Substitutions in a nanobody modelled against proteasome assembly chaperone 4

The target was proteasome assembly chaperone 4 from Anoplura, possibly a single domain of the protein.

Target sequence: MDFNKEEIKINPSTIGVYTFTTNVAERQIKFEVLKFKDSIFVWIGEKHMRVFNDLSLSTLFPKTMEPIGTKIMGDQTNLTSSNIANKLSKKLSKPVYVSFNLVDDRLTVAVVNSKLAEEIKNNPQFF

Starting nanobody, numbered sequentially rather than by an antibody scheme: QVQLVESGGGLVQAGGSLRLSCAASGFTSDESFDWWYRQAPGKEREWVAAIINVGGRTWYADSVKGRFTISRDNAKNTVYLQMNSLKPEDTAVYYCNVLPFRSGHPPKNYWGQGTQVTVSA

Predicted complex (target, then binder):
Amino acid sequence: MDFNKEEIKINPSTIGVYTFTTNVAERQIKFEVLKFKDSIFVWIGEKHMRVFNDLSLSTLFPKTMEPIGTKIMGDQTNLTSSNIANKLSKKLSKPVYVSFNLVDDRLTVAVVNSKLAEEIKNNPQFF
Amino acid sequence: QVQLVESGGGLVQAGGSLRLSCAASGFTSDESFDWWYRQAPGKEREWVAAIINVGGRTWYADSVKGRFTISRDNAKNTVYLQMNSLKPEDTAVYYCNVLPFRSGHPPKNYWGQGTQVTVSA
């Protein structure tokens, strides 16, 4: 079988990709963390559904270090990914991109925030 | 100035294939978010596929999963959408969108002008 010589060149960061899962009731939630030079990206969705319907960015004001979130893609009235990005940006003192691709209920968001906090505490080298 | 040049659209019969290309110029980041969107007449624009070239991660809308493949050639600064098993429902104007990450700069989305894909029964 001849592979196309136009094969995609993928050069993953040697230390930028970290994945983990958690559960909300019977649903499996997957997190994918990618490190960029000065920021991180977190994709959040159901483990077996790789959807990308939403993206927010949070950055910090230089003087106050207060986060400001901006919706880049998706439903402009849904603030969940912006809120998660704001929390992460403040905690990590860097810009954070968040893609949130789950049903947007209070329990799910609480579990997501809790798992992120836990992983940042226990595995900070990936953030 | 960032410029996006789209190509590869056209008329094709159902079951056929097309490959869309979006060549970008005016930035030098090896890190970017790249998307394809589409908009059919009378419908809202919808996301089709996404790729982040760091780590080789891709995502697809359910309506195209298994039929479309997004890819990127970093040396050519070009993102592709291979569309197989096309259906009349895939008829739309397809837009590429590139969000290059630039250290020390806010990200800025760039959009192509769109290319028409028409799938006849």

Every structure and every statement about binding below comes from computation, and none was measured experimentally.

Variant 1. G55S, in CDR2, left the predicted binding essentially unchanged. The glycine had only grazed target P12, S13 and V17. Serine rested against target L34, but the pose shifted and binder R57 lost its own contact with that leucine, so one contact may simply have replaced another. The starting sequence remained the working design.

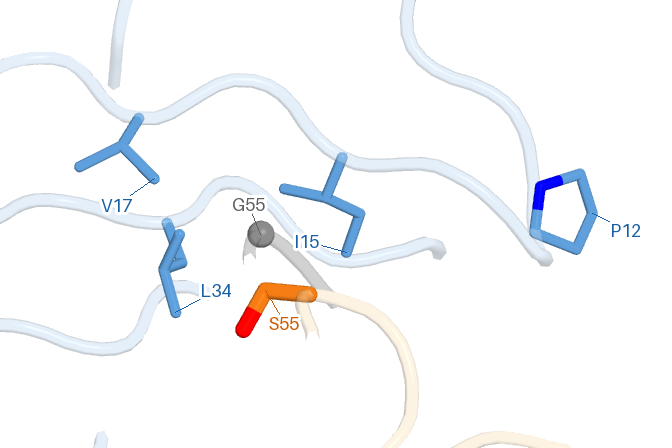
G55S near target P12, I15, V17 and L34, with the old side chain in gray, the new one in orange and target residues in blue. The close-ups each come from a single predicted structure, whose polar contacts are dashed; the text counts only contacts that most of the models share.

Variant 2. F33N, in CDR1, was computed to be strongly unfavorable. The phenylalanine had lain against target F36, F41, L55 and Y97, a largely aromatic, hydrophobic patch. With asparagine, no reliable complex could be modelled. A short polar amide probably could neither cover this surface nor repay the cost of being shielded from water. F33 was retained.

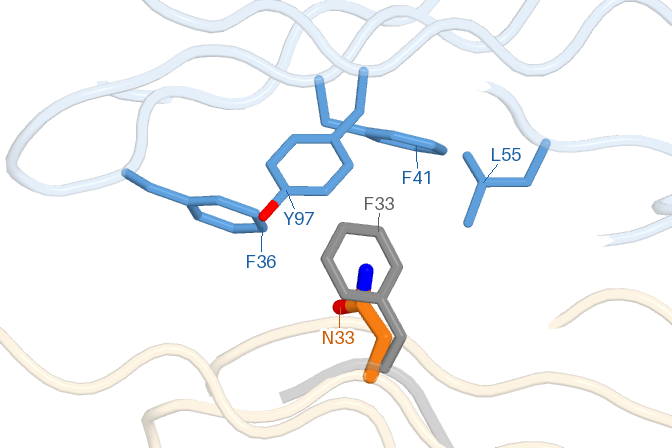
F33N, overlaid on the earlier design's pose, with target F36, F41, L55 and Y97.

Variant 3. G55Y made the nanobody more likely to bind, by the model. Where glycine had hardly reached the target, tyrosine lay across target G16, V17, L34, K35 and F36 and formed a hydrogen bond to the K35 backbone. Its broad ring and terminal hydroxyl appeared to suit a site that offers both hydrophobic side chains and accessible backbone. This variant became the working design.

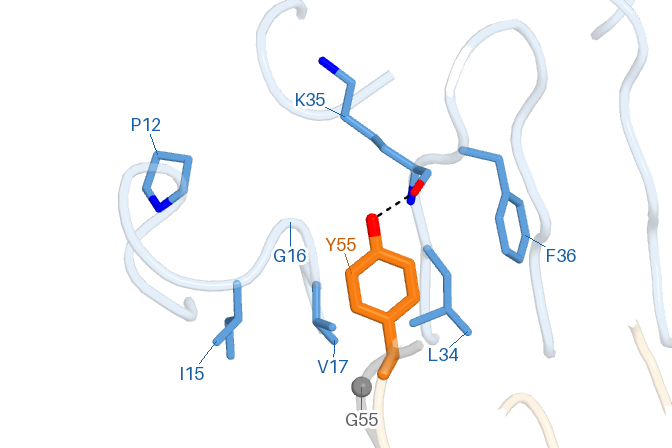
G55Y with target G16, V17, L34, K35 and F36.

Variant 4. Y55N was computed to be unfavorable. Asparagine still met target V17 and L34, but gave up G16, K35, F36 and the backbone hydrogen bond. Elsewhere, binder W35 gained contact with target F52, while binder L99 lost target Y97. Although an amide can form hydrogen bonds, this one was probably too short to stand in for tyrosine, which was kept.

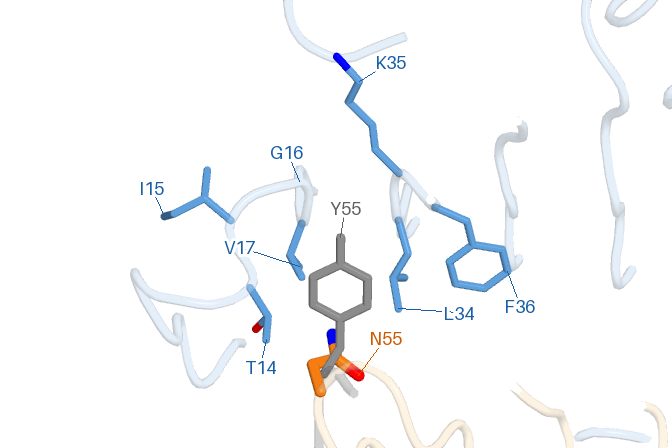
Y55N with target G16, V17, L34, K35 and F36.

Variant 5. With Y55P, the model judged binding much less likely. Proline also retained only target V17 and L34, and binder L99 again parted from target Y97. These contacts resembled those of asparagine and did not explain the larger penalty. Proline's restricted backbone may have strained CDR2, and the substitution was discarded.

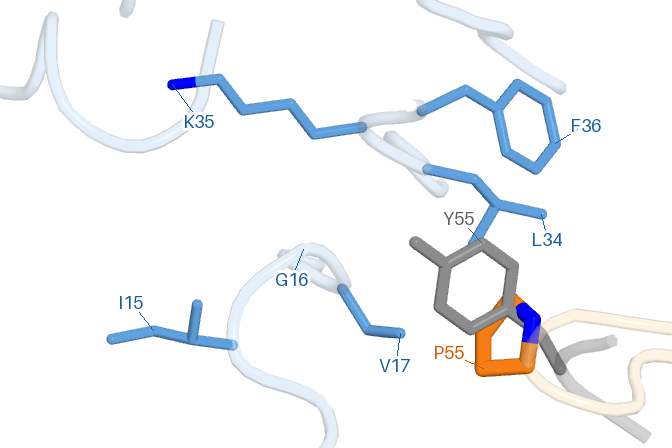
Y55P with target V17, L34, K35 and F36.

Variant 6. E31D, in CDR1, was computed to be roughly neutral. Glutamate and aspartate both rested on target F36, and no other contact changed. The position thus seemed to tolerate a shorter side chain of the same charge. With no evident gain, the working design kept E31.

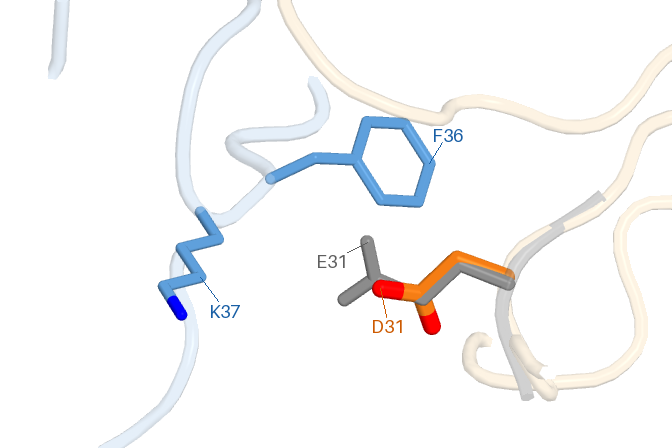
E31D beside target F36 and K37.

Variant 7. The F33Q variant was far less likely to bind, by the model. In the working design, F33 had been seated against target L55, whereas glutamine yielded no dependable pose. Extending the amide by a methylene was no remedy, which suggested that polarity and loss of the ring mattered more than reach. Phenylalanine stayed.

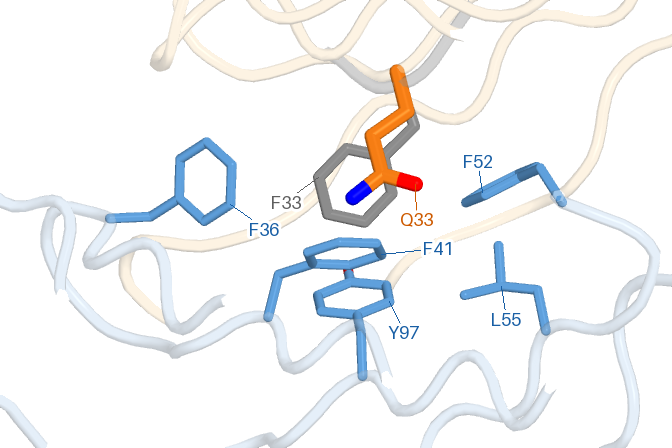
F33Q, overlaid on the earlier design's pose, with target F36, F41, F52, L55 and Y97.

Variant 8. Y55E proved strongly unfavorable in the computation. The model could not place this variant with confidence, leaving no new contacts to compare with those of tyrosine along target G16, V17 and L34 to F36. A carboxylate would plausibly be costly against hydrophobic side chains and backbone carbonyls. The working design was unchanged.

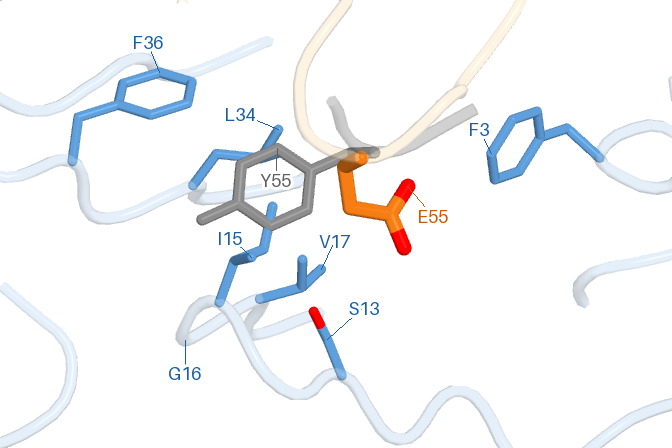
Y55E with target I15, G16, V17, L34 and F36.

Variant 9. Y55I lowered the modelled likelihood of binding. Isoleucine reached only target L34 and lacked the hydrogen bond to the target K35 backbone, and binder R57 lost its contact with L34. Hydrophobicity alone therefore seemed insufficient without the length, flat ring and hydroxyl of tyrosine. Isoleucine was not adopted.

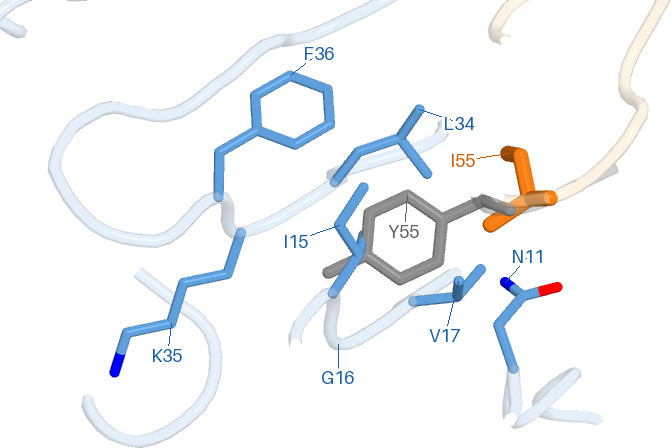
Y55I with target G16, V17, L34, K35 and F36.

Variant 10. F101L, in CDR3, was computed to be favorable. In the working design, the phenylalanine had only brushed target S39 and Y97, while leucine settled against target F36 and Y97. Binder E31 also gained a hydrogen bond to the target K37 backbone and binder W59 gained target V51, although binder Y55 no longer leaned on target K35. The smaller, more flexible side chain may have fitted better beside the two target rings. The working design now carried G55Y+F101L.

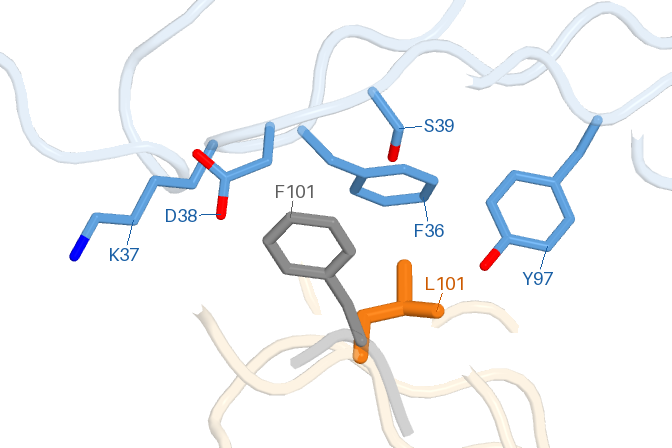
F101L with target F36, S39 and Y97.

Variant 11. P107K, also in CDR3, made no appreciable difference to predicted binding. Proline had lain on target L57, whereas lysine made only glancing contact with target Y97. Binder L99 gained target I72, binder W59 lost target V51, and binder R102 came near the similarly charged target K37. The proline contact appeared dispensable, or its loss was offset, but P107 remained in the working design.

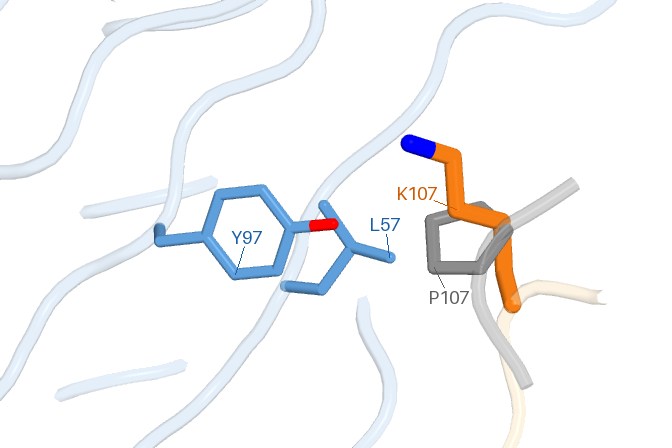
P107K with target L57 and Y97.

Variant 12. For F33Y, the computed effect was strongly unfavorable. Tyrosine preserved the contacts with target F36, F41, L55 and Y97, losing only F52, and binder W59 lost target V51. These modest changes hardly accounted for so large a penalty. The added hydroxyl may have been crowded, or buried without a partner, in keeping with the poor tolerance of polar groups here. F33 was again retained.

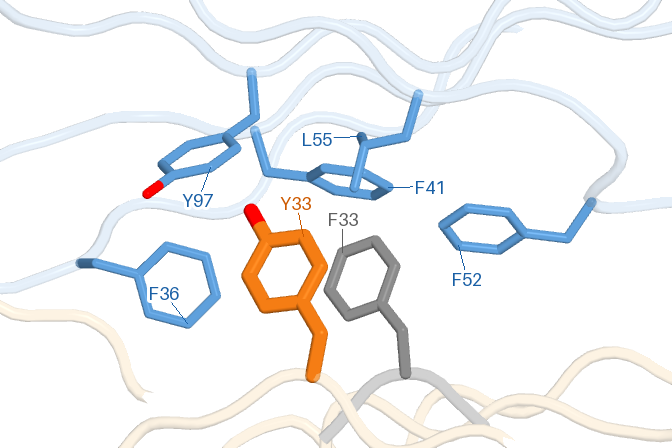
F33Y among target F36, F41, F52, L55 and Y97.

Variant 13. The reversion Y55G was less likely to bind, by the model. Tyrosine's contacts with target V17 and L34 and its hydrogen bond to the K35 backbone gave way to faint contact with target I15, V17 and L34. Binder L99 gained target I72, evidently without making up the loss. Tyrosine thus kept its advantage in the presence of L101, and its place.

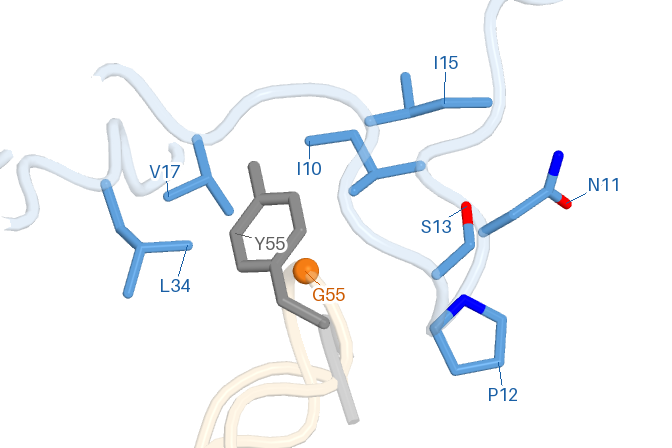
Y55G near target I15, V17 and L34.

Variant 14. E31L was computed to be highly unfavorable. Leucine still lay on target F36, but could not reproduce the hydrogen bond from E31 to the target K37 backbone. Binder V54 also lost target F36 and binder S103 lost its hydrogen bond to target D38, although binder L99 gained target I72. Since aspartate had been tolerated earlier, an acidic or at least polar group seemed to be needed beside this target loop. E31 was kept.

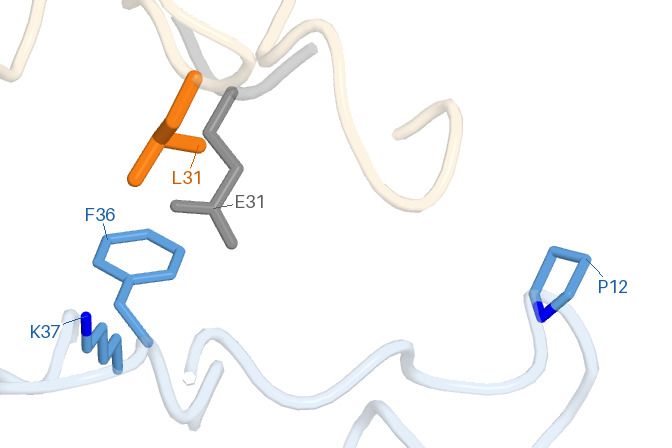
E31L beside target F36 and K37.

Variant 15. W35M, in CDR1, reduced the predicted likelihood of binding. Tryptophan had spanned target F52, L55 and M73, whereas methionine made no consistent contact. The losses spread: binder F33 parted from target F36, W47 from target V51 and A50 from target F52, while binder L99 gained target I72. The rigid indole probably both filled this hydrophobic site and supported its neighbours, and it stayed in the working design.

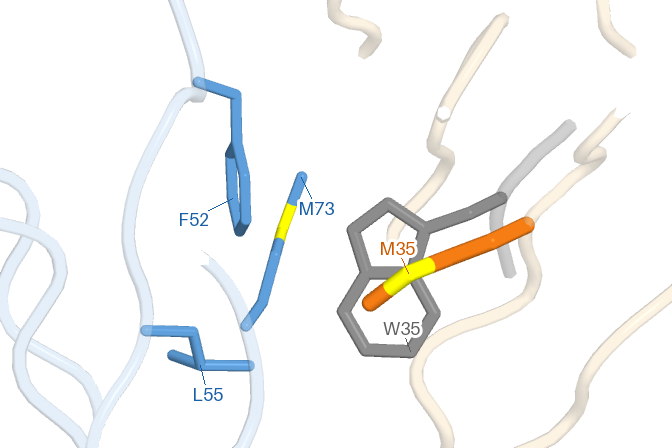
W35M with target F52, L55 and M73.

Variant 16. By the model, F33H was much less likely to bind. No credible pose was found once the phenylalanine contacts with target F36, F41, F52, L55 and Y97 were removed. Histidine is aromatic but smaller and more polar, so a ring by itself appeared inadequate for this hydrophobic patch. The substitution was not carried forward.

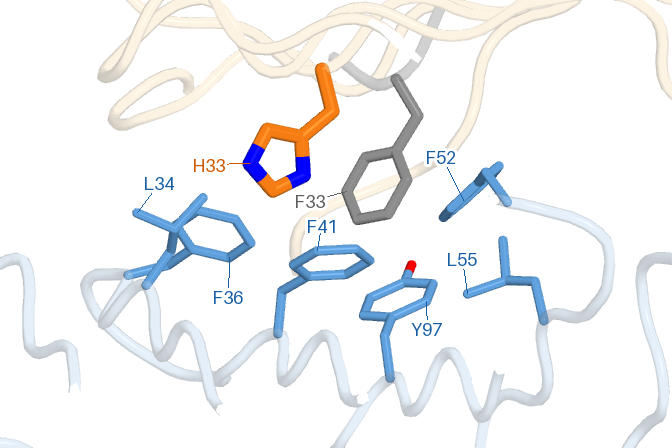
F33H with target F36, F41, F52, L55 and Y97.

Variant 17. Y55T carried a large computed penalty. Threonine only skimmed target V17 and L34, and the hydrogen bond to the target K35 backbone was lost. Binder L99 gained target I72, and binder N109 bonded to that residue's backbone. A hydroxyl on so short a side chain probably could not replace that of tyrosine, though the contacts did not explain why the penalty exceeded that of glycine. Y55 was retained.

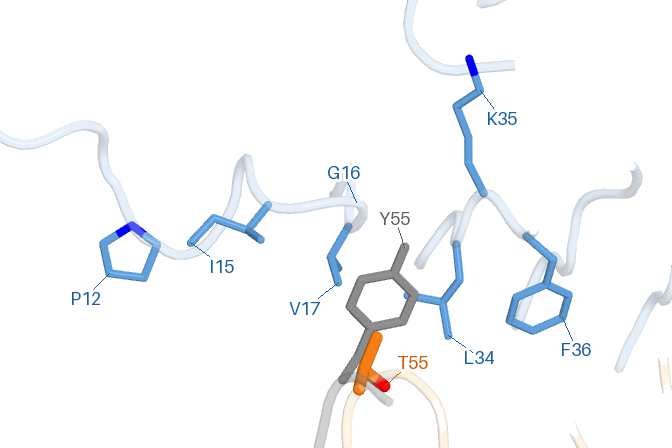
Y55T with target V17, L34 and K35.

Variant 18. R57I, in CDR2, was computed to be favorable. Arginine had formed a salt bridge with target E32 and rested on target L34. Isoleucine gave up the salt bridge but lay against both V17 and L34 of the target, while binder Y55 regained target K35 and binder L99 gained target I72. Hydrophobic contact was apparently worth more here than the ion pair. Removing the charge may also have relieved repulsion from target R50, which lay close to the arginine in the starting complex. The substitution was adopted.

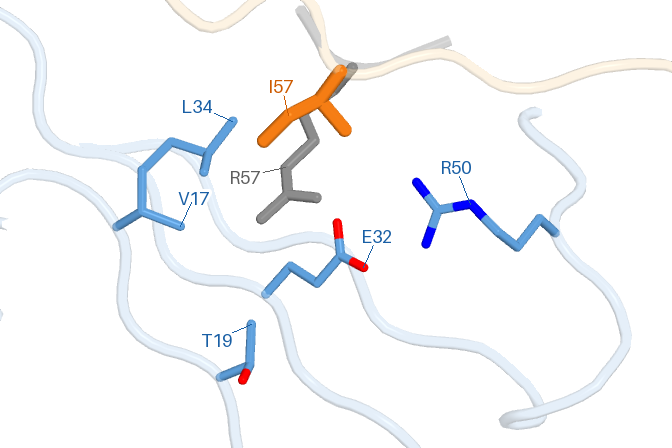
R57I with target V17, E32, L34 and R50.

The best design overall was G55Y+R57I+F101L. It had a confidently modelled interface and was far more likely to bind, by the model, than the starting nanobody.

Final sequence: QVQLVESGGGLVQAGGSLRLSCAASGFTSDESFDWWYRQAPGKEREWVAAIINVYGITWYADSVKGRFTISRDNAKNTVYLQMNSLKPEDTAVYYCNVLPLRSGHPPKNYWGQGTQVTVSA

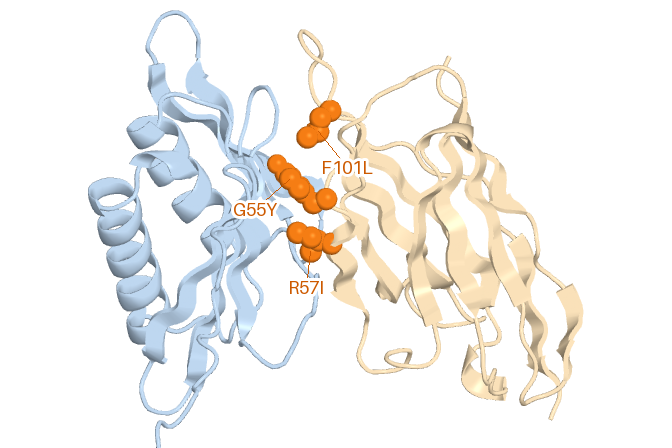
The final complex, with the target in pale blue, the binder in pale orange and the side chains that differ from the start as orange spheres.

Taken together, the predictions favored close hydrophobic coverage of target F36, F41, F52, L55, M73 and Y97. Binder position 33 needed the nonpolar ring of phenylalanine among the residues tried, and position 35 preferred tryptophan to methionine. Binder W47, I52 and W59 extended this surface, and T58 made a backbone hydrogen bond to target R50, but these positions were not varied. Around target V17 and L34, the model favored tyrosine at binder position 55, long enough to bond to the target backbone at G16 and K35, together with isoleucine at 57. Leucine at 101 suited target F36 and Y97.

The target loop at K37 and D38 appeared to call for polar partners: an acidic residue at binder position 31, accompanied in the final model by a salt bridge from binder D30 and a hydrogen bond from binder S103. Binder position 107 tolerated lysine. The predictions argued against polar groups at 33, even a single added hydroxyl, against small, branched or acidic replacements for Y55, and against leucine at 31. They also suggested that the salt bridge to target E32 need not be preserved when a hydrophobic side chain can fit against the neighbouring V17 and L34.